A phenylalanine in a loop, directly after a proline, was the most distinctive residue of this site on an iron-sulfur cluster biosynthesis family protein from Bacillaceae. Every change in binding described here was predicted rather than measured, and the structures were computed too.

Target sequence: MEIVWEEQAIAKLTQLTDGKQGYVKLIYDSEDCGCGDDGVSTLWFISEPEGNEMVVKTNIGDMLVDQDKLIYMDEEMTIAWVEDFNSFRLKNKNGIINPFMHFYNWVK

Starting binder, a helical minibinder of 79 residues: NEEERELQRRSTEAVMAVVRLAREGGSRAEVREAIRRNARYVRQFKDNRRMWRIFKELARNNLDEDATRMVLELVREIA

In silico complex, binder last:
């Protein structure tokens, strides 16, 4: 698995993290039905790993992903920035995975 | 396929247009009309549980509480 950040997305991540130390984690939040097909990706910036993560290589360093959510993710993904709506966009070779991916900063 | 990717692009643009109109102060009637004109594309977010969750978050992050409620209600009304 590999994630590539586009230039505008890198700039916005740098702005949103504001020089603080932490980990960027890709969250795949599915509802309790267990169907797996309704999961919504989200980005978290956290102070410490939760302990269930796999490390994913990216062009800007390592990211975290929940190990038990890997089956819902593609081997290669791209993260872009959508300026007008202040959102990230998650894509793969086949198209748009999440057109409006939100970022949560949990680092104090 | 290419047709599915084009539908994704147009549906994304349609929901962006609806949310932008509401953010700029569009009336309930104006927003309803924008949704109706784009119903084929907006339906891609309404009729898919995952896309609906994404749309709700988009609205909440870009609109105040009253505008969010209005937009979500109006999108649910389309056939």
């Amino acid at each position: 698995m590999e994630i590539v950040w586009e230039e505008q997305a890198i700039a916005k991540l740098t702005q949103l993290t504001d020089g603080k130390q932490g980990y960027v984690k890709l969250i795949y939040d599915s509802e309790d039905c267990g169907c797996g097909d309704d999961g919504v990706s989200t980005l978290w910036f956290i102070s410490e790993p939760e302990g269930n993560e796999m490390v994913v290589k990216t062009n800007i360093g390592d990211m975290l992903v929940d190990q038990d959510k890997l089956i819902y993710m593609d081997e290669e993904m791209t993260i872009a920035w959508v300026e007008d709506f202040n959102s990230f966009r998650l894509k793969n070779k086949n198209g748009i995975i999440n057109p409006f991916m939100h970022f949560y900063n949990w680092v104090k | 396929n290419e047709e599915e990717r084009e539908l994704q692009r147009r549906s994304t643009e349609a929901v962006m247009a609806v949310v932008r109109l509401a953010r700029e102060g569009g009336s309930r009637a104006e927003v309803r009309e924008a949704i109706r004109r784009n119903a084929r594309y907006v339906r891609q977010f309404k009729d898919n549980r995952r896309m609906w969750r994404i749309f709700k978050e988009l609205a909440r992050n870009n609109l105040d509480e009253d505008a969010t409620r209005m937009v979500l209600e109006l999108v649910r009304e389309i056939a």

That phenylalanine, the target's Phe100, met side chains from the binder's first three helices. Helices 1 and 3 also reached the target's Phe85, while binder arginines faced Asp84 and an acidic stretch from Asp29 to Asp38. Each design was made from, and compared with, the best one so far, called the parent sequence.

## Design 1: Thr12 to Val

With Thr12 to Val in binder helix 1, predicted binding rose. Threonine had rested against the target's Phe100, and valine kept that contact while also reaching Pro99. The two side chains have nearly the same shape, but valine has a methyl in place of the hydroxyl, which probably suited these nonpolar rings better. This design became the parent sequence.

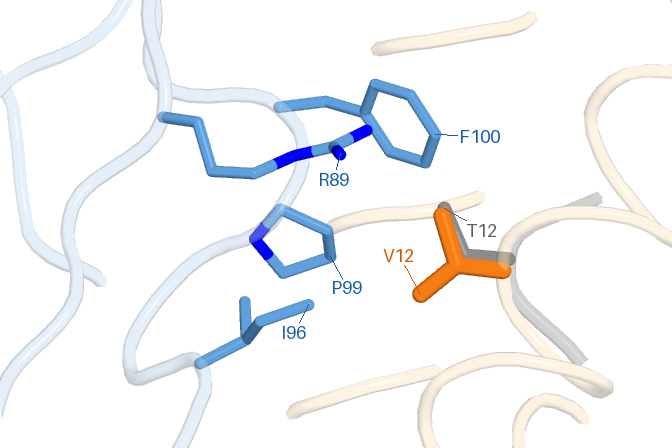
Thr12 to Val near the target's Arg89, Ile96, Pro99 and Phe100, with the old side chain gray, the new one orange and target residues blue. Dashes in these pictures mark polar contacts in a single prediction; some don't hold up in repeat predictions, and the text doesn't count them.

## Design 2: Phe45 to Leu

The variant with Phe45 to Leu, in binder helix 2, was predicted to bind far more weakly than the parent. Phenylalanine had lain against the target's Pro99 and Phe100. Leucine made no lasting contact, and the binder's Val15 lost Phe100 as well. Being hydrophobic was apparently not enough here without the reach and flat face of the ring. Phe45 was retained.

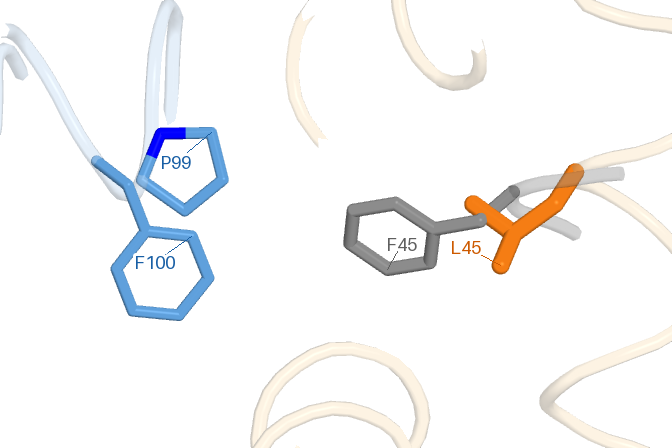
Phe45 to Leu beside the target's Pro99 and Phe100.

## Design 3: Asn61 to Ser, Asn62 to Gln, Ile78 to Val

Together, Asn61 to Ser, Asn62 to Gln and Ile78 to Val appeared favorable to predicted binding. In binder helix 3, Ser61 gave up the asparagine's hydrogen bond to the target's His102 and only grazed that residue. The longer Gln62 stayed against the target's Phe85 and added a hydrogen bond to its backbone. Position 78, in helix 4, had no stable target contact either way. No single replacement could be credited, and all three entered the parent sequence.

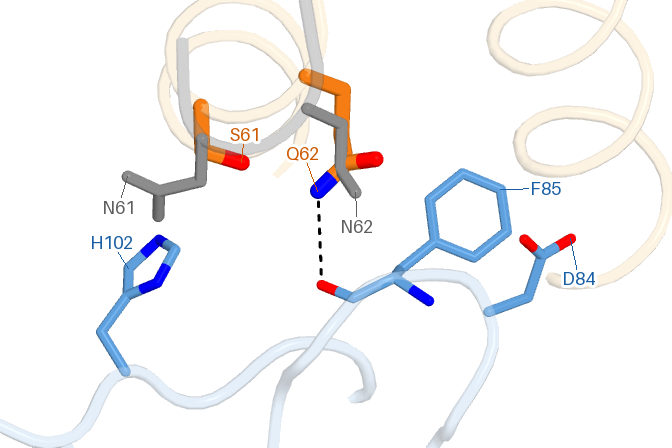
Asn62 to Gln and Asn61 to Ser near the target's Asp84, Phe85 and His102.

## Design 4: Gln8 to Met

Swapped into binder helix 1, Gln8 to Met left predicted binding about the same. Glutamine had both touched the target's Ile96 and hydrogen-bonded to its backbone, whereas methionine only touched it. Either that bond was worth little or nonpolar contact made up for it. The parent kept Gln8.

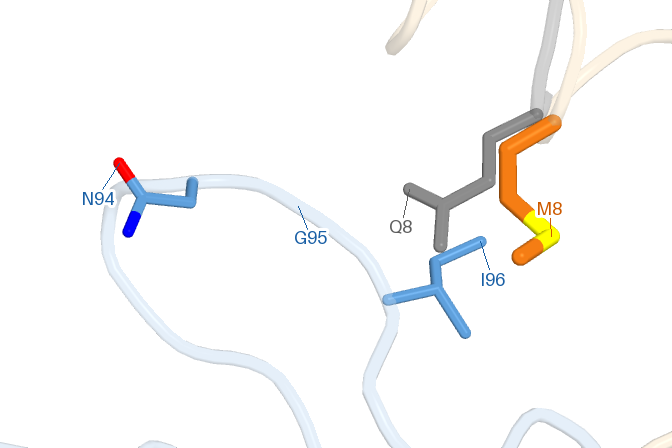
Gln8 to Met beside the target's Asn94, Gly95 and Ile96.

## Design 5: Asp47 to Arg

Predicted binding stayed level with Asp47 to Arg in binder helix 2. Neither residue held a contact with the target, which probably explains why reversing the charge mattered so little. Elsewhere, the binder's Met51 lost the target's Pro99 and its Ile54 lost Phe100, at no evident cost. The replacement was not kept.

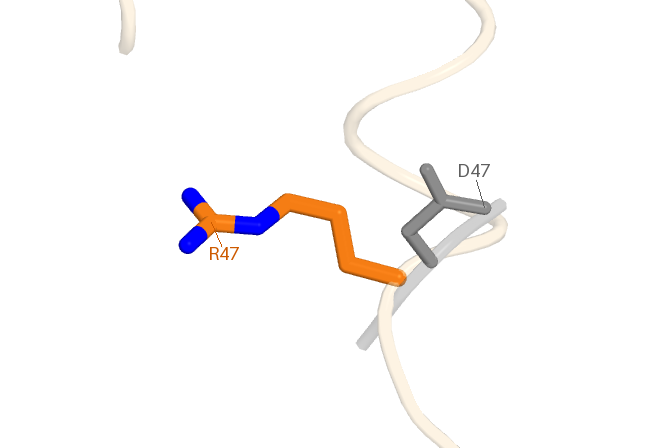
Asp47 to Arg, with no target residue close enough to be drawn.

## Design 6: Arg9 to Glu

The Arg9 to Glu variant was on par with the parent in predicted binding. Although binder helix 1 formed part of the interface, this position did not engage the target with either charge. The parent was unchanged.

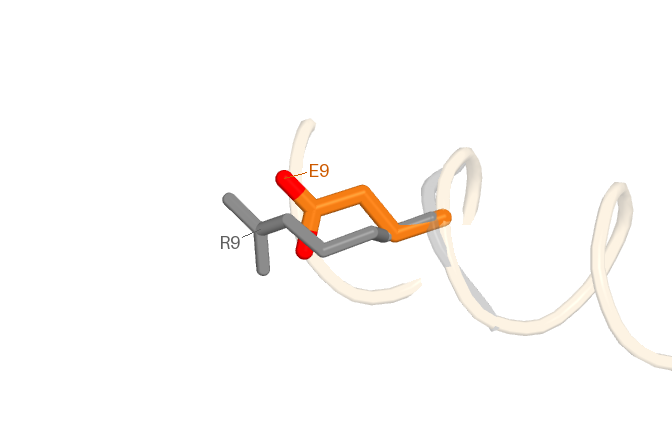
Arg9 to Glu, with no target residue near enough to show.

## Design 7: Arg76 to Glu

Arg76 to Glu seemed inconsequential for predicted binding. The position lay in binder helix 4, and neither side chain settled against the target, so the target's acidic residues were presumably too distant to matter. Arg76 stayed.

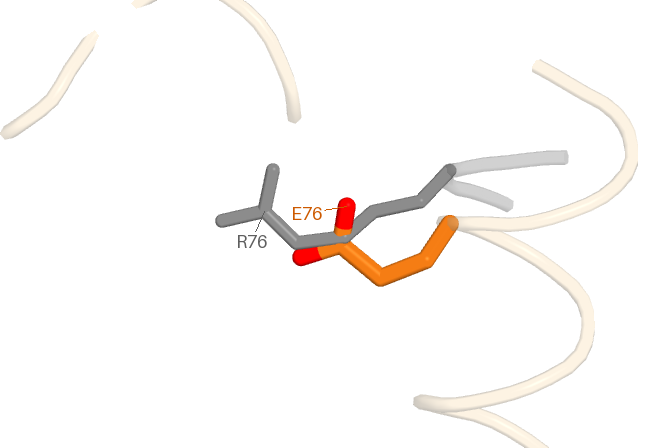
Arg76 to Glu, with no target residue within drawing range.

## Design 8: Met16 to Ala

Introducing Met16 to Ala in binder helix 1 did not appreciably alter predicted binding. Methionine had spanned the target's Phe85 and Phe100. Alanine reached only Phe85, and the binder's Arg20 slipped off that ring. A residue can evidently sit within an interface without its full length being needed. With nothing gained, Met16 remained.

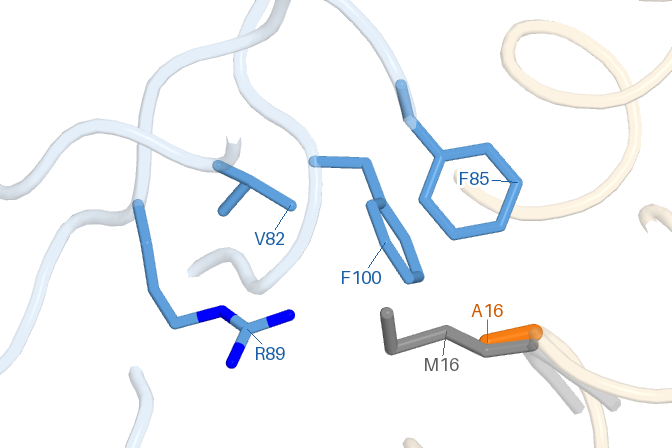
Met16 to Ala near the target's Val82, Phe85, Arg89 and Phe100.

## Design 9: Ile54 to Leu

With Ile54 to Leu in binder helix 3, predicted binding dropped sharply. Isoleucine had nestled among the target's Val40, Asn98, Pro99 and Phe100, but leucine kept only Val40. The binder's Phe45 and Met51 also lost Pro99, and its Arg49 lost a salt bridge to the target's Asp37. Leucine is the same size but branches one carbon farther from the backbone, so shape was the likely cause. Ile54 was retained.

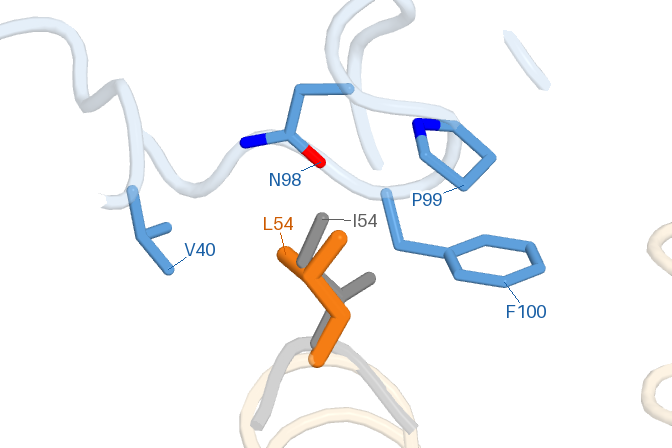
Ile54 to Leu among the target's Val40, Asn98, Pro99 and Phe100.

## Design 10: Met16 to Glu, Arg23 to Tyr, Leu58 to Tyr

The variant combining Met16 to Glu, Arg23 to Tyr and Leu58 to Tyr was predicted to bind far more weakly. In binder helix 1, Glu16 placed a charge against the target's Phe85 and no longer reached Phe100, while Tyr23 gave up the arginine's salt bridge and backbone hydrogen bond to the target's Asp84. In helix 3, Tyr58 kept Phe100 but lost Phe85.

The binder's Val19 and Arg20 also let go of the Asp84–Phe85 loop, although its Phe45 gained Phe100. Loosening of that loop's contacts plausibly caused the drop, but the blame could not be divided. None of the replacements was kept.

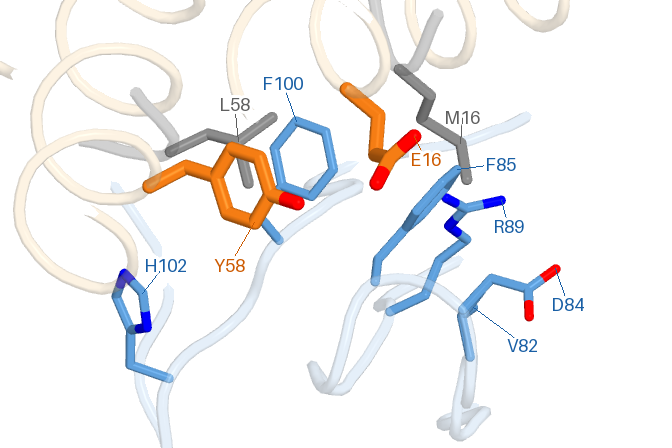
Met16 to Glu and Leu58 to Tyr near the target's Asp84, Phe85, Phe100 and His102.

## Design 11: Arg20 to Tyr, Arg50 to Lys, Gln62 to Asn

As a set, Arg20 to Tyr, Arg50 to Lys and Gln62 to Asn appeared highly unfavorable to predicted binding. The binder's Tyr20 lost the salt bridge to the target's Asp84 and merely brushed Phe85. Lys50, in helix 3, preserved contact with the target's Asp38 and a hydrogen bond to the Ile97 backbone, but lost Gly39. Asn62 still touched Phe85, without bonding to its backbone.

The binder's Arg23 and Arg49 also lost their salt bridges, to Asp84 and Asp37 respectively. Leaving Asp84 without either charged partner may have been costly, though no replacement was isolated. The parent stood.

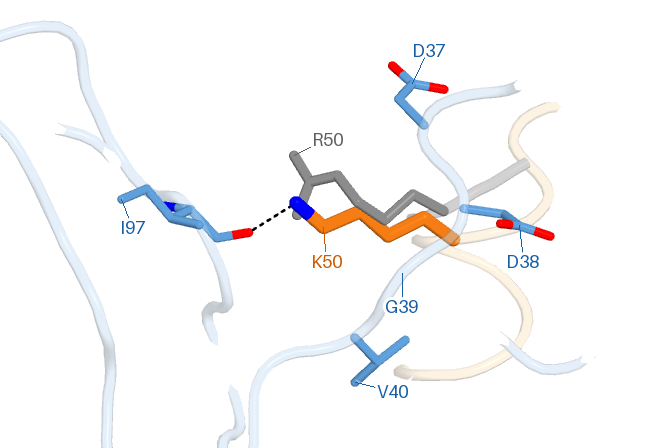
Arg50 to Lys near the target's Asp37, Asp38, Gly39, Val40 and Ile97.

## Design 12: Gln62 to Ala

Placed in binder helix 3, Gln62 to Ala made little difference to predicted binding. Alanine still touched the target's Phe85 but could not hydrogen-bond to its backbone, so that bond looked dispensable and was a doubtful explanation for the gain in design 3. Elsewhere, the binder's Arg49 switched from the target's Asp37 to Asp32, and its Arg53 lost a salt bridge to Glu31. Gln62 stayed.

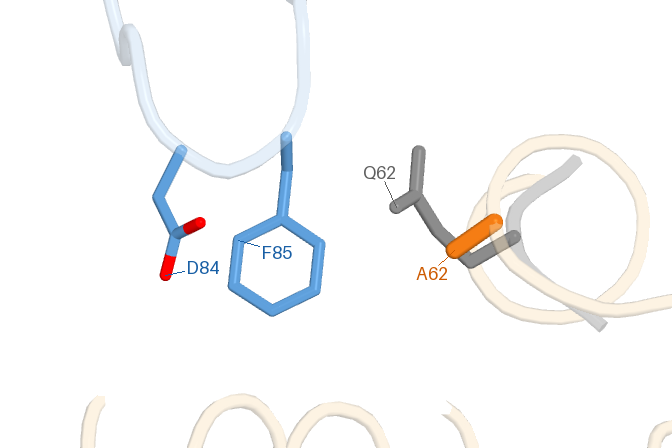
Gln62 to Ala beside the target's Asp84 and Phe85.

## Design 13: Met16 to Phe

Predicted binding fell with Met16 to Phe. The new ring kept the target's Phe85 and reached Val82 and Pro99, but lost Phe100. The binder's Val12 also lost Phe100, although Ser61 gained it, and the binder's Val19 and Arg20 came away from Phe85. Since alanine had been tolerated here, the likely problem was a bulky, rigid ring displacing its neighbors. Met16 was retained.

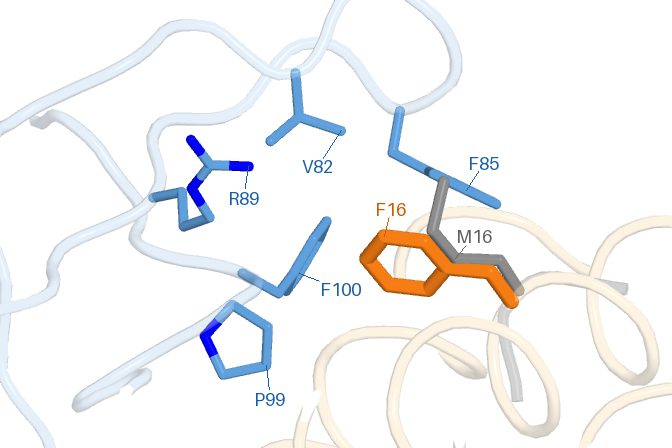
Met16 to Phe among the target's Val82, Phe85, Arg89, Pro99 and Phe100.

## Design 14: Gln8 to Val, Met51 to Phe, Leu58 to Tyr

The variant carrying Gln8 to Val, Met51 to Phe and Leu58 to Tyr fell far below the parent in predicted binding. In the parent, these binder positions had met the target's Ile96, Pro99 and the Phe85–Phe100 pair, respectively. The variant could not be placed reliably on the target, so there were no new contacts to explain the result. Crowding by the added rings was only a possibility. The parent was unchanged.

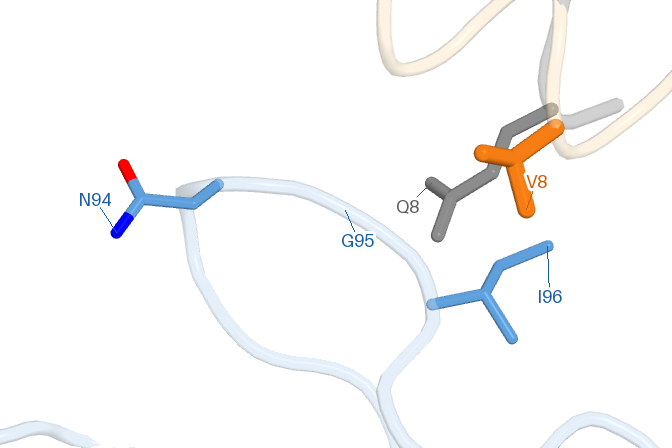
Gln8 to Val near the target's Asn94, Gly95 and Ile96, with the variant laid onto the earlier design's pose.

## Design 15: Arg20 to Lys, Arg49 to Tyr, Leu58 to Tyr

Arg20 to Lys, Arg49 to Tyr and Leu58 to Tyr together seemed very unfavorable to predicted binding. The binder's Lys20, despite its positive charge, held neither the target's Asp84 nor Phe85. Tyr49, in helix 3, traded a salt bridge with the target's Asp37 for contact with Asp38. Tyr58 kept both target phenylalanines and added a hydrogen bond to the Phe85 backbone.

The binder's Val12 gained Phe85 and its Phe45 gained Phe100, but Val19 lost Phe85 and Arg23 released Asp84. Tyr58 had now appeared in three much poorer designs, making it suspect, although it was never tested alone. Nothing was carried forward.

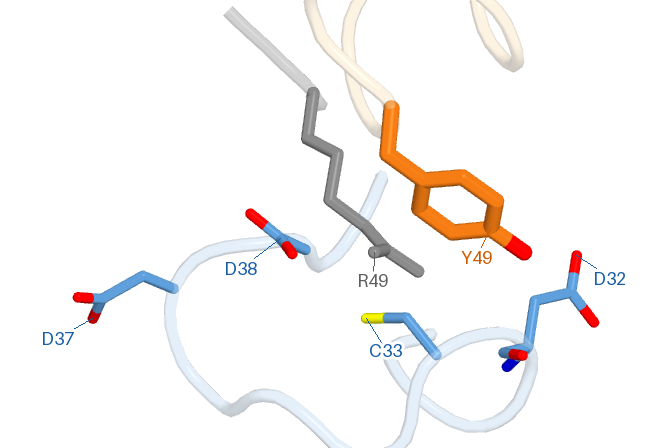
Arg49 to Tyr near the target's Asp32, Cys33, Asp37 and Asp38.

## Design 16: Arg5 to Asn

Swapped into the start of binder helix 1, Arg5 to Asn left predicted binding essentially unaltered. Arginine had leaned on the target's Asn94, whereas the shorter asparagine only skimmed Asn94 and Gly95. The binder's Arg49 also picked up a salt bridge to the target's Asp32. The contact at position 5 probably contributed little, and the parent kept Arg5.

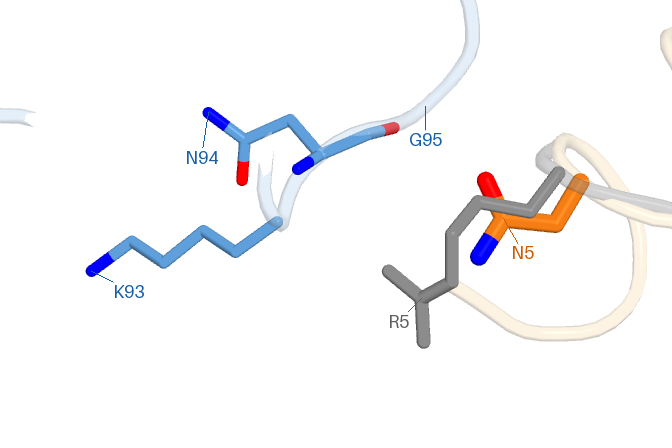
Arg5 to Asn beside the target's Lys93, Asn94 and Gly95.

## Design 17: Gln62 to Tyr

With Gln62 to Tyr, predicted binding dropped steeply. Tyrosine stayed against the target's Phe85, but hydrogen-bonded to the backbone of Asp84 instead of Phe85. Meanwhile, the binder's Arg23 lost both its salt bridge and its backbone hydrogen bond to Asp84. Because alanine had been tolerated, the likely cause was the large ring intruding on that arginine's interactions. The replacement was not kept.

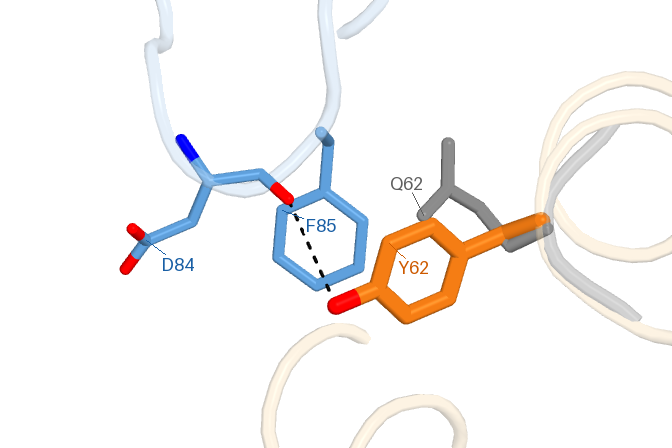
Gln62 to Tyr beside the target's Asp84 and Phe85.

## The resulting binder

The best design overall was design 3, which carried Thr12 to Val, Asn61 to Ser, Asn62 to Gln and Ile78 to Val. It was predicted to bind better than the starting binder, with a confidently modelled interface.

Final sequence: NEEERELQRRSVEAVMAVVRLAREGGSRAEVREAIRRNARYVRQFKDNRRMWRIFKELARSQLDEDATRMVLELVREVA

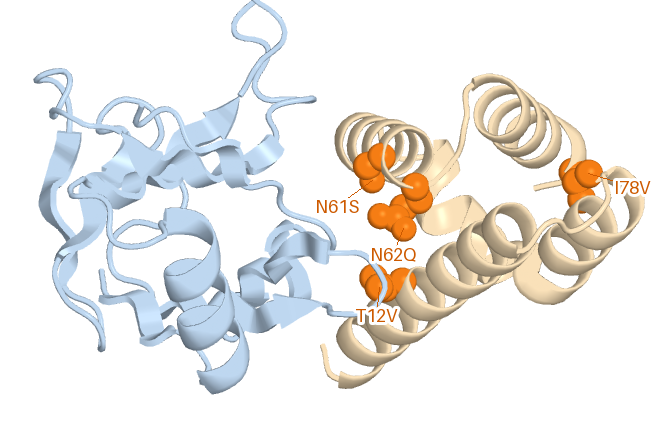
The whole final complex, with the target pale blue, the binder pale orange and the side chains that differ from the start as orange spheres.

## What the predictions favored

Above all, the predictions favored closely fitted nonpolar side chains around the target's Pro99 and Phe100: valine over threonine at binder position 12, phenylalanine over leucine at 45, and isoleucine over leucine at 54. Near the target's Phe85, they favored small or flexible side chains at binder positions 16 and 62, where alanine was tolerated but the aromatic rings tried were harmful. Leucine remained the safer choice at 58.

They also favored keeping the binder's Arg20 and Arg23 against the target's Asp84. Every design that lost the Arg23 salt bridge was predicted to bind far more weakly, although neither arginine was replaced alone. The binder's Arg49, Arg50 and Arg53 complemented the target's acidic stretch, where individual salt bridges could shift without evident cost. Binder positions 5, 8, 9, 47 and 76 tolerated the single replacements tried but gained nothing. The changes to avoid were those that reshaped the fit around Pro99 and Phe100 at positions 45 and 54, or added bulk beside Asp84 and Phe85.